Target, the probable glycine cleavage system H protein: MKVEGYEVKEGFYYTATHEWASVEGAKIRIGLSDFAQKSLHEIVFVELPHKGAKVSQKNSIGTVESVKAVSEVFSPVSGEIIEVNEKLLDKPELINEKPYEEGWIAIIKADKIHADLKNLMNTENYMHHVKEEAKKH

Starting binder, an 80-residue minibinder: SFFNTESMSEDEFENNIRGYVDIKKALMKQVRELEAIKEAAGPGTPEAEEADRKIAVLMYQVSIVDAMLAELKQGLAALQ

Folding the sequences together gives this model.
Amino acid sequence: MKVEGYEVKEGFYYTATHEWASVEGAKIRIGLSDFAQKSLHEIVFVELPHKGAKVSQKNSIGTVESVKAVSEVFSPVSGEIIEVNEKLLDKPELINEKPYEEGWIAIIKADKIHADLKNLMNTENYMHHVKEEAKKH
Amino acid sequence: SFFNTESMSEDEFENNIRGYVDIKKALMKQVRELEAIKEAAGPGTPEAEEADRKIAVLMYQVSIVDAMLAELKQGLAALQ
Repeated sequence: MKVEGYEVKEGFYYTATHEWASVEGAKIRIGLSDFAQKSLHEIVFVELPHKGAKVSQKNSIGTVESVKAVSEVFSPVSGEIIEVNEKLLDKPELINEKPYEEGWIAIIKADKIHADLKNLMNTENYMHHVKEEAKKH
Repeated sequence: SFFNTESMSEDEFENNIRGYVDIKKALMKQVRELEAIKEAAGPGTPEAEEADRKIAVLMYQVSIVDAMLAELKQGLAALQ
């Protein structure tokens, strides 16, 4: 789906800071949205969370660095990091090229998914959020 | 100040940013290799303690590279 020229993945959940969460059974895959990667431009470095780390919803779990800026990646859910996308250490541009696919950042084993999902935007709510964010330039 | 940013073009800023990111990637690769050595050796071993000392030196070097990158990015932002 598209809004203001930005791709939005249907069926995903989103944070106000433009992280996505894909519910994949007992696991939550996370990454940065198309809006986030376009706003950052060319991504040149990624600091990944450590496998086994305990994380809380809205807390920083890593960073993404472009030629223009450094931005924190905030966790959409609370839980344990069980996998990280190590390809991003060599190929950070995957976040630009395929933000919803190969550009994923981590997989979380969530411990309170029901409560956490209530704080996230669905696709429709996120499309509205992108419209408002696009007006800010 | 690390650079004479007032005399730099947009291309010069971007080329320097990419160069220092490459240096940072190489430093962080060494840190990850040492972290693996530390984990394999176990806490409190001489190997883990030596790895920690080497990591601290590398992370200091990373902090200097990050300061250089911040200056370059501020200079690039001022052109736009």

The target site combines strand residues V44, F45, E65, S66, A69 and V70, loop residues E42, H50, V67 and K68, and helical L89 and P92. The binder's first helix lies along V44 and F45, while its second faces the stretch from E65 to K68. Every structure here is modeled, and each verdict on binding is a prediction from those models, not a measurement.

## Variant 1: K24Q and E35G

My guess is that these replacements greatly weaken predicted binding. Binder K24 lies against target F45 and forms a salt bridge with E65, while binder E35 only grazes target H50. The variant cannot be placed reliably. Glutamine loses the charge and glycine can destabilize a helix, so either could be responsible.

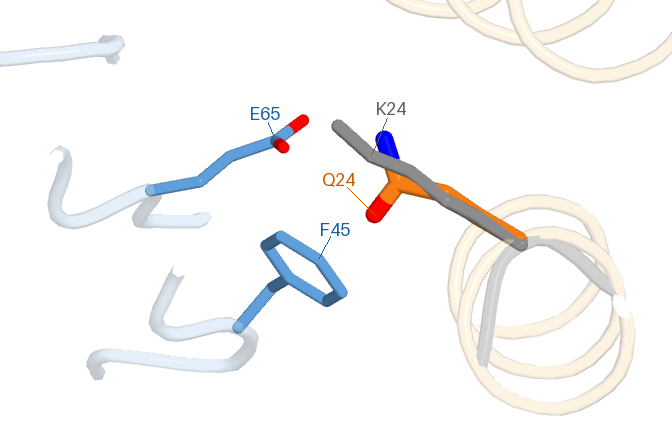
K24Q laid onto the earlier pose near F45 and E65, with the old side chain gray, the new one orange and target residues blue. Here and below, any dashes link polar atoms that lie close in one sampled model; the text follows the consensus of the predictions, so the two can differ.

## Variant 2: K73S

The predicted affinity with K73S falls far below that of the current lead, still the starting design. Binder K73 touches target E65, V67 and K68, pairs with E65's charge and hydrogen-bonds to the S66 backbone. Serine is uncharged and probably too short for these jobs, and no dependable pose emerges.

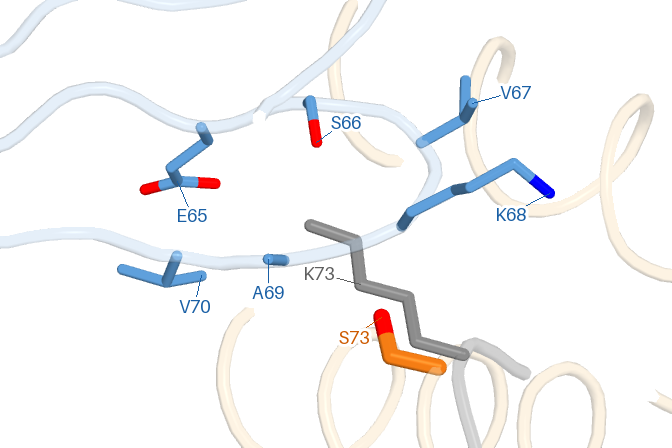
K73S beside target residues E65 through V70.

## Variant 3: K25R and R32A

If the binder takes on K25R and R32A, its modeled engagement will likely be badly impaired. Binder K25 hydrogen-bonds to the target's V44 backbone and rests on F45, and binder R32 leans on target L89. With the new pose uncertain, I can't separate arginine's bulkier tip from alanine's lost reach.

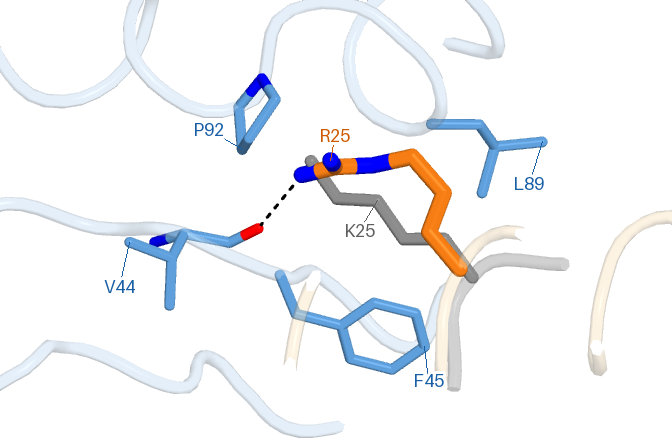
K25R with target V44, F45, L89 and P92.

## Variant 4: K24L and K73L

I expect this pair to weaken binding sharply. Both lysines form salt bridges with target E65, and leucine offers only hydrocarbon. The model finds no convincing pose, plausibly because E65 loses both partners while the binder's acidic D66 remains nearby.

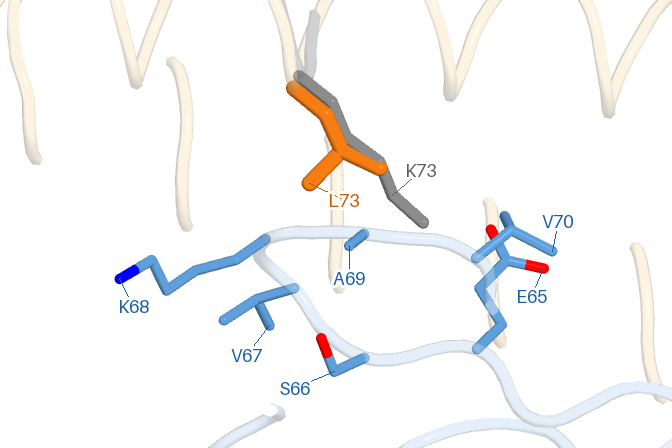
K73L laid onto the earlier pose, with target E65 through V70.

## Variant 5: R18L

The computed affinity with R18L roughly equals that of the current lead. Position 18 trades a salt bridge with target E42 for nonpolar contact with V44, and binder E35 gains a hydrogen bond to target H50. The bridge therefore looks replaceable. The starting design stays in front.

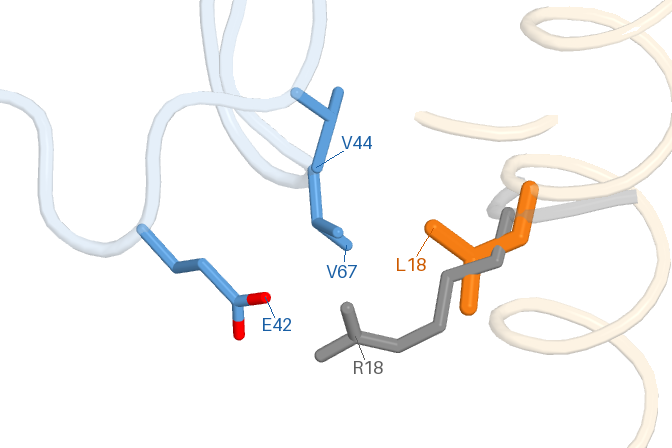
R18L near target E42, V44 and V67.

## Variant 6: R18Y and L27I

With R18Y and L27I, predicted engagement is greatly enhanced. Binder Y18 hydrogen-bonds to target E42 in place of the salt bridge, and nestles against E42, V44 and V67. Tyrosine suits this mixed patch, offering a hydroxyl for the acid and a ring for the valines.

Position 27 makes no lasting target contact before or after. That makes Y18 the likelier cause, though the two are not tested apart. Both carry forward in the new lead.

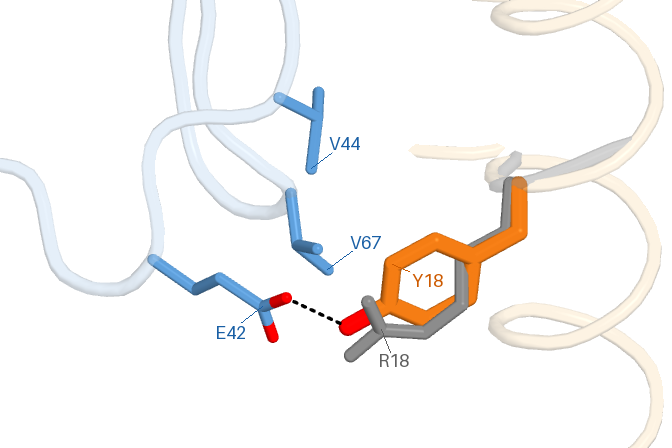
R18Y near target E42, V44 and V67.

## Variant 7: E35Y and L69E

My prediction is that these replacements weaken binding considerably. Binder E35 and L69 only brush target H50 and E65, respectively, yet the variant has no trustworthy pose. The old contacts explain little, although a new acid near E65 could be repelled.

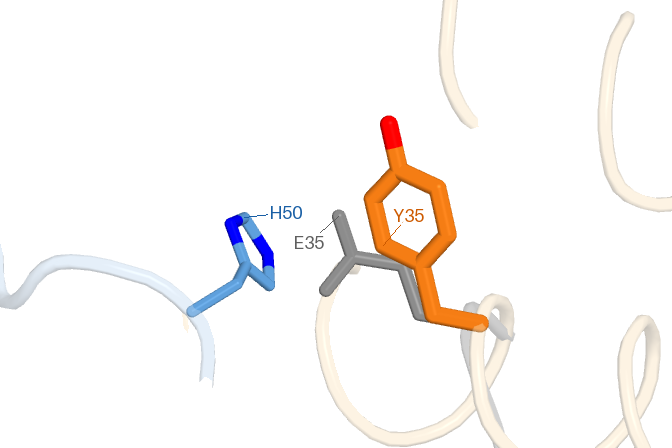
E35Y laid onto the earlier pose beside target H50.

## Variant 8: V21Y and K73F

The modeled affinity of this pair trails the current lead by a wide margin. Binder V21 touches only target V44, whereas Y21 also reaches F45 and hydrogen-bonds to E65. F73 keeps just the V67 contact, losing the E65 salt bridge and the S66 backbone bond.

Binder K24 also loses its bridge to E65, and K25 its bond to the V44 backbone. Binder D66 no longer sits close to E65, but that relief and the new contacts apparently cannot cover the losses.

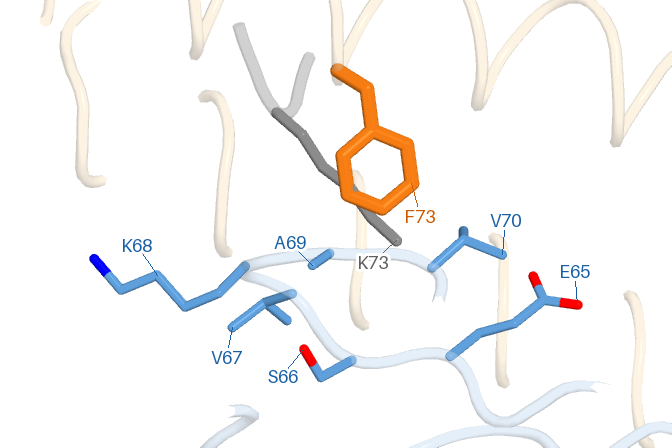
K73F beside target E65 through V70.

## Variant 9: E14Q

If the binder adopts E14Q, its predicted engagement drops steeply. Binder E14 makes only glancing contact with target V67, and Q14 has no persistent contact. The contacts don't account for a change this large.

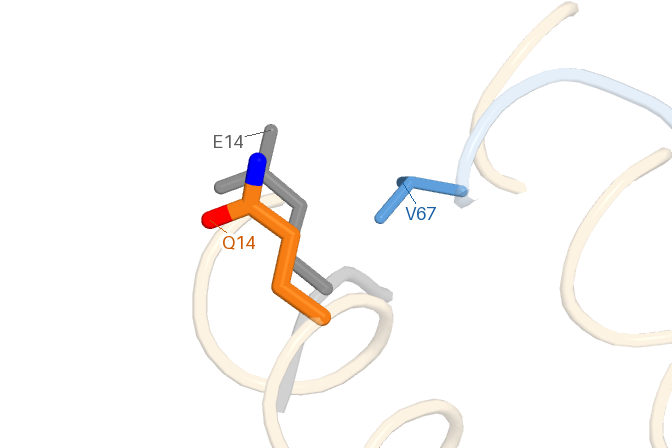
E14Q near target V67.

## Variant 10: Y18R and K25N

I expect Y18R with K25N to weaken binding severely. Restoring arginine removes the ring that covers target V44 and V67, and asparagine may be too short to reach the V44 backbone as binder K25 does. No reliable pose results. The starting design docks with R18, so I suspect K25N contributes.

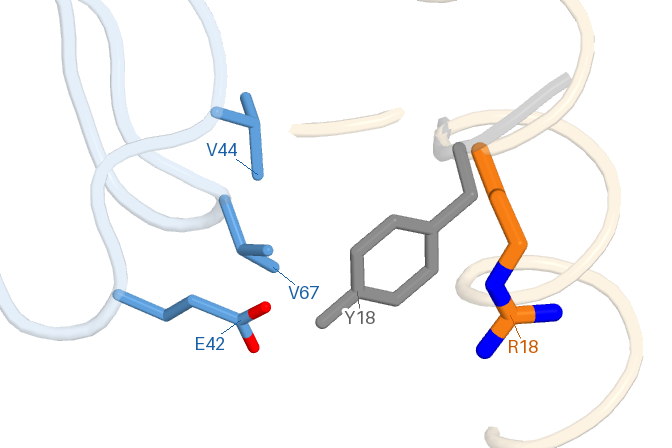
Y18R laid onto the earlier pose, with target E42, V44 and V67.

## Variant 11: K73I

The affinity predicted for K73I is far lower than the current lead's. Isoleucine touches target V67 and K68, but its side chain can form neither the E65 salt bridge nor the S66 backbone bond. Binder I17 and Y18 also lose V67, and K25 loses its V44 backbone bond. Position 73 seems to help hold the other helix in place too.

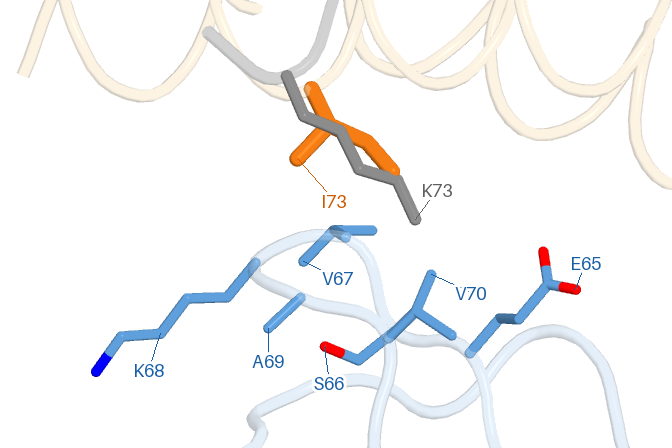
K73I beside target E65 through V70.

## Variant 12: Y18V and E35R

With these two replacements, modeled engagement is heavily impaired. Binder V18 keeps none of tyrosine's steady contacts with target E42, V44 and V67. Binder R35 settles against target H50, which E35 only skims. Valine's short reach is the natural suspect, but R35 may share the blame.

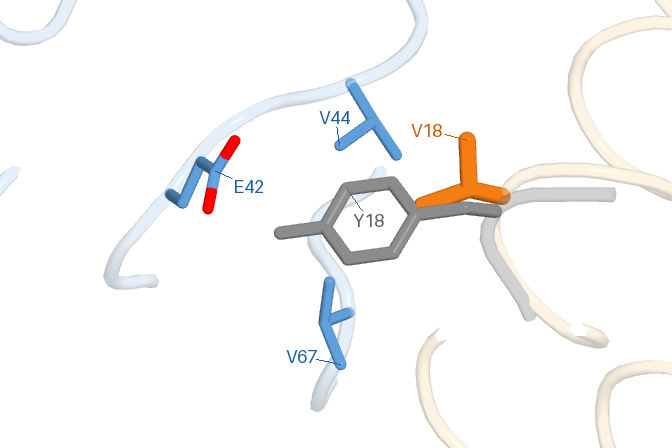
Y18V near target E42, V44 and V67.

## Variant 13: K73R

My guess is that K73R strengthens predicted binding. Arginine keeps the salt bridge to target E65 and the S66 backbone bond, then adds a bond to the V67 backbone. It lies along V67, K68 and A69, where lysine lies against E65 and V67. Its broad guanidinium group can donate several hydrogen bonds at once, which probably suits this exposed backbone. R73 joins Y18 and I27 in the current lead.

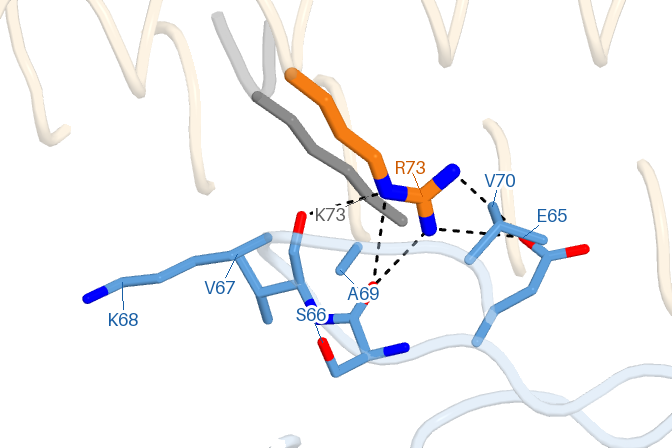
K73R beside target E65 through V70.

## Variant 14: Q30E and R73H

The computed affinity of this pair lags far behind the current lead. Binder H73 hydrogen-bonds to target E65 and touches E65, V67 and A69, but the salt bridge and both backbone bonds are gone. Histidine is shorter and mostly neutral, which could explain that.

Binder E14 gains contact with V67, while M28 loses target F45 and E35 loses its bond to H50. Position 30 stays off the interface, though an indirect effect remains possible.

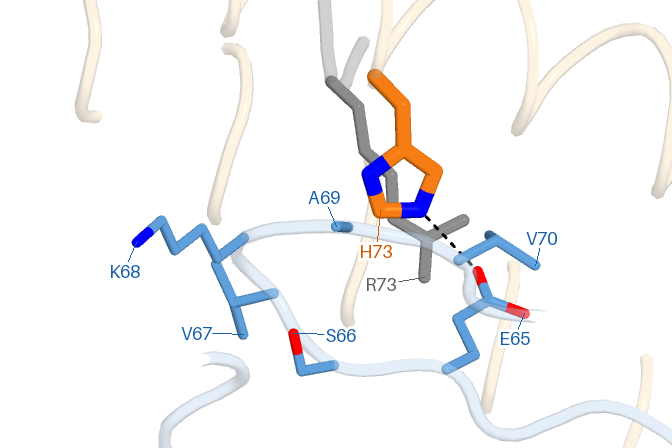
R73H beside target E65 through V70.

## Variant 15: Y18F and L69W

If the binder takes on Y18F and L69W, its predicted engagement suffers badly. Phenylalanine lacks the hydroxyl that bonds to target E42, and tryptophan adds bulk where binder L69 just grazes target E65. The pose is unresolved, so this doesn't establish that the hydroxyl is essential.

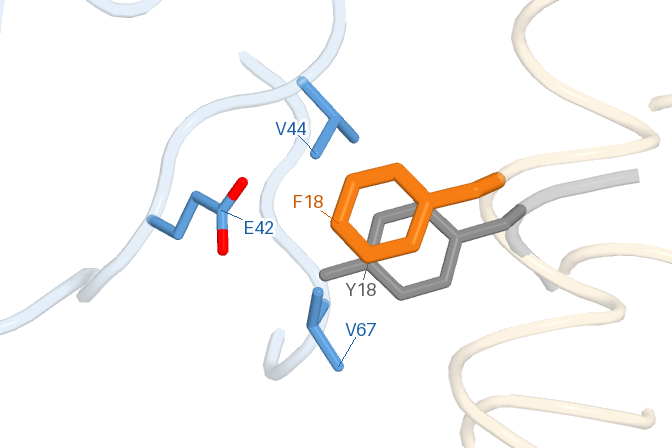
Y18F near target E42, V44 and V67.

## Variant 16: I17F

I expect I17F to leave binding about unchanged. Binder F17 keeps isoleucine's contact with target V67 and adds V44, but binder R73 loses its V67 backbone bond and its contact with K68. Gain and loss seem to cancel, and the lead keeps I17.

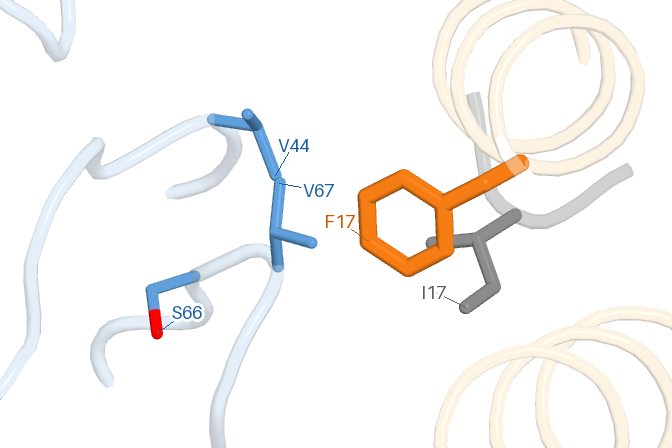
I17F with target V44, S66 and V67.

## The final design

The best design overall is variant 13, which carries R18Y, L27I and K73R. It has a confidently modeled interface and is predicted to bind far better than the start.

Final sequence: SFFNTESMSEDEFENNIYGYVDIKKAIMKQVRELEAIKEAAGPGTPEAEEADRKIAVLMYQVSIVDAMLAELRQGLAALQ

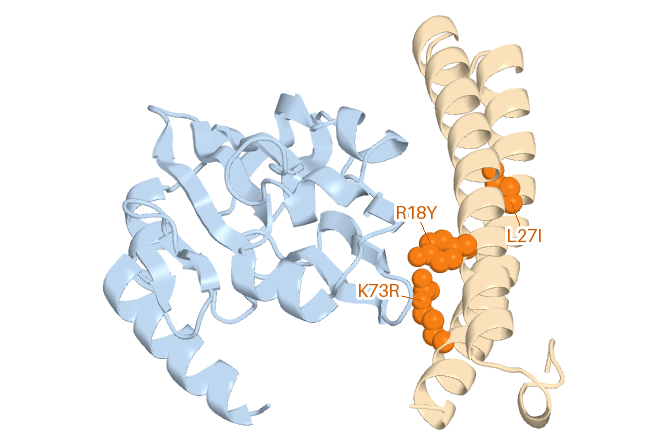
The final complex, with the target pale blue, the binder pale orange and side chains that differ from the start as orange spheres.

## What this target wants

The predictions favor a long, positive side chain at binder position 73, able to pair with target E65 and bond to the neighboring backbone. Arginine does best, followed by lysine. At 18 they favor tyrosine, which spans target E42, V44 and V67, although its gain comes together with L27I. Position 17 accepts either isoleucine or phenylalanine against V67.

Binder V21, K24, K25 and M28 cover target V44 and F45, with the lysines also bonding to E65 and the V44 backbone. Binder R32, E35 and Q80 meet target L89, H50 and K68 at the edges. I would keep these, remembering that those replaced are only ever changed in pairs.

The models argue against short or purely nonpolar residues at 73, and against E14Q despite that position's faint contact. More tentatively, they discourage a small residue at 18 and extra acid or bulk near target E65. Above all, they favor added contact that leaves the existing salt bridges to E65 and the backbone hydrogen bonds intact.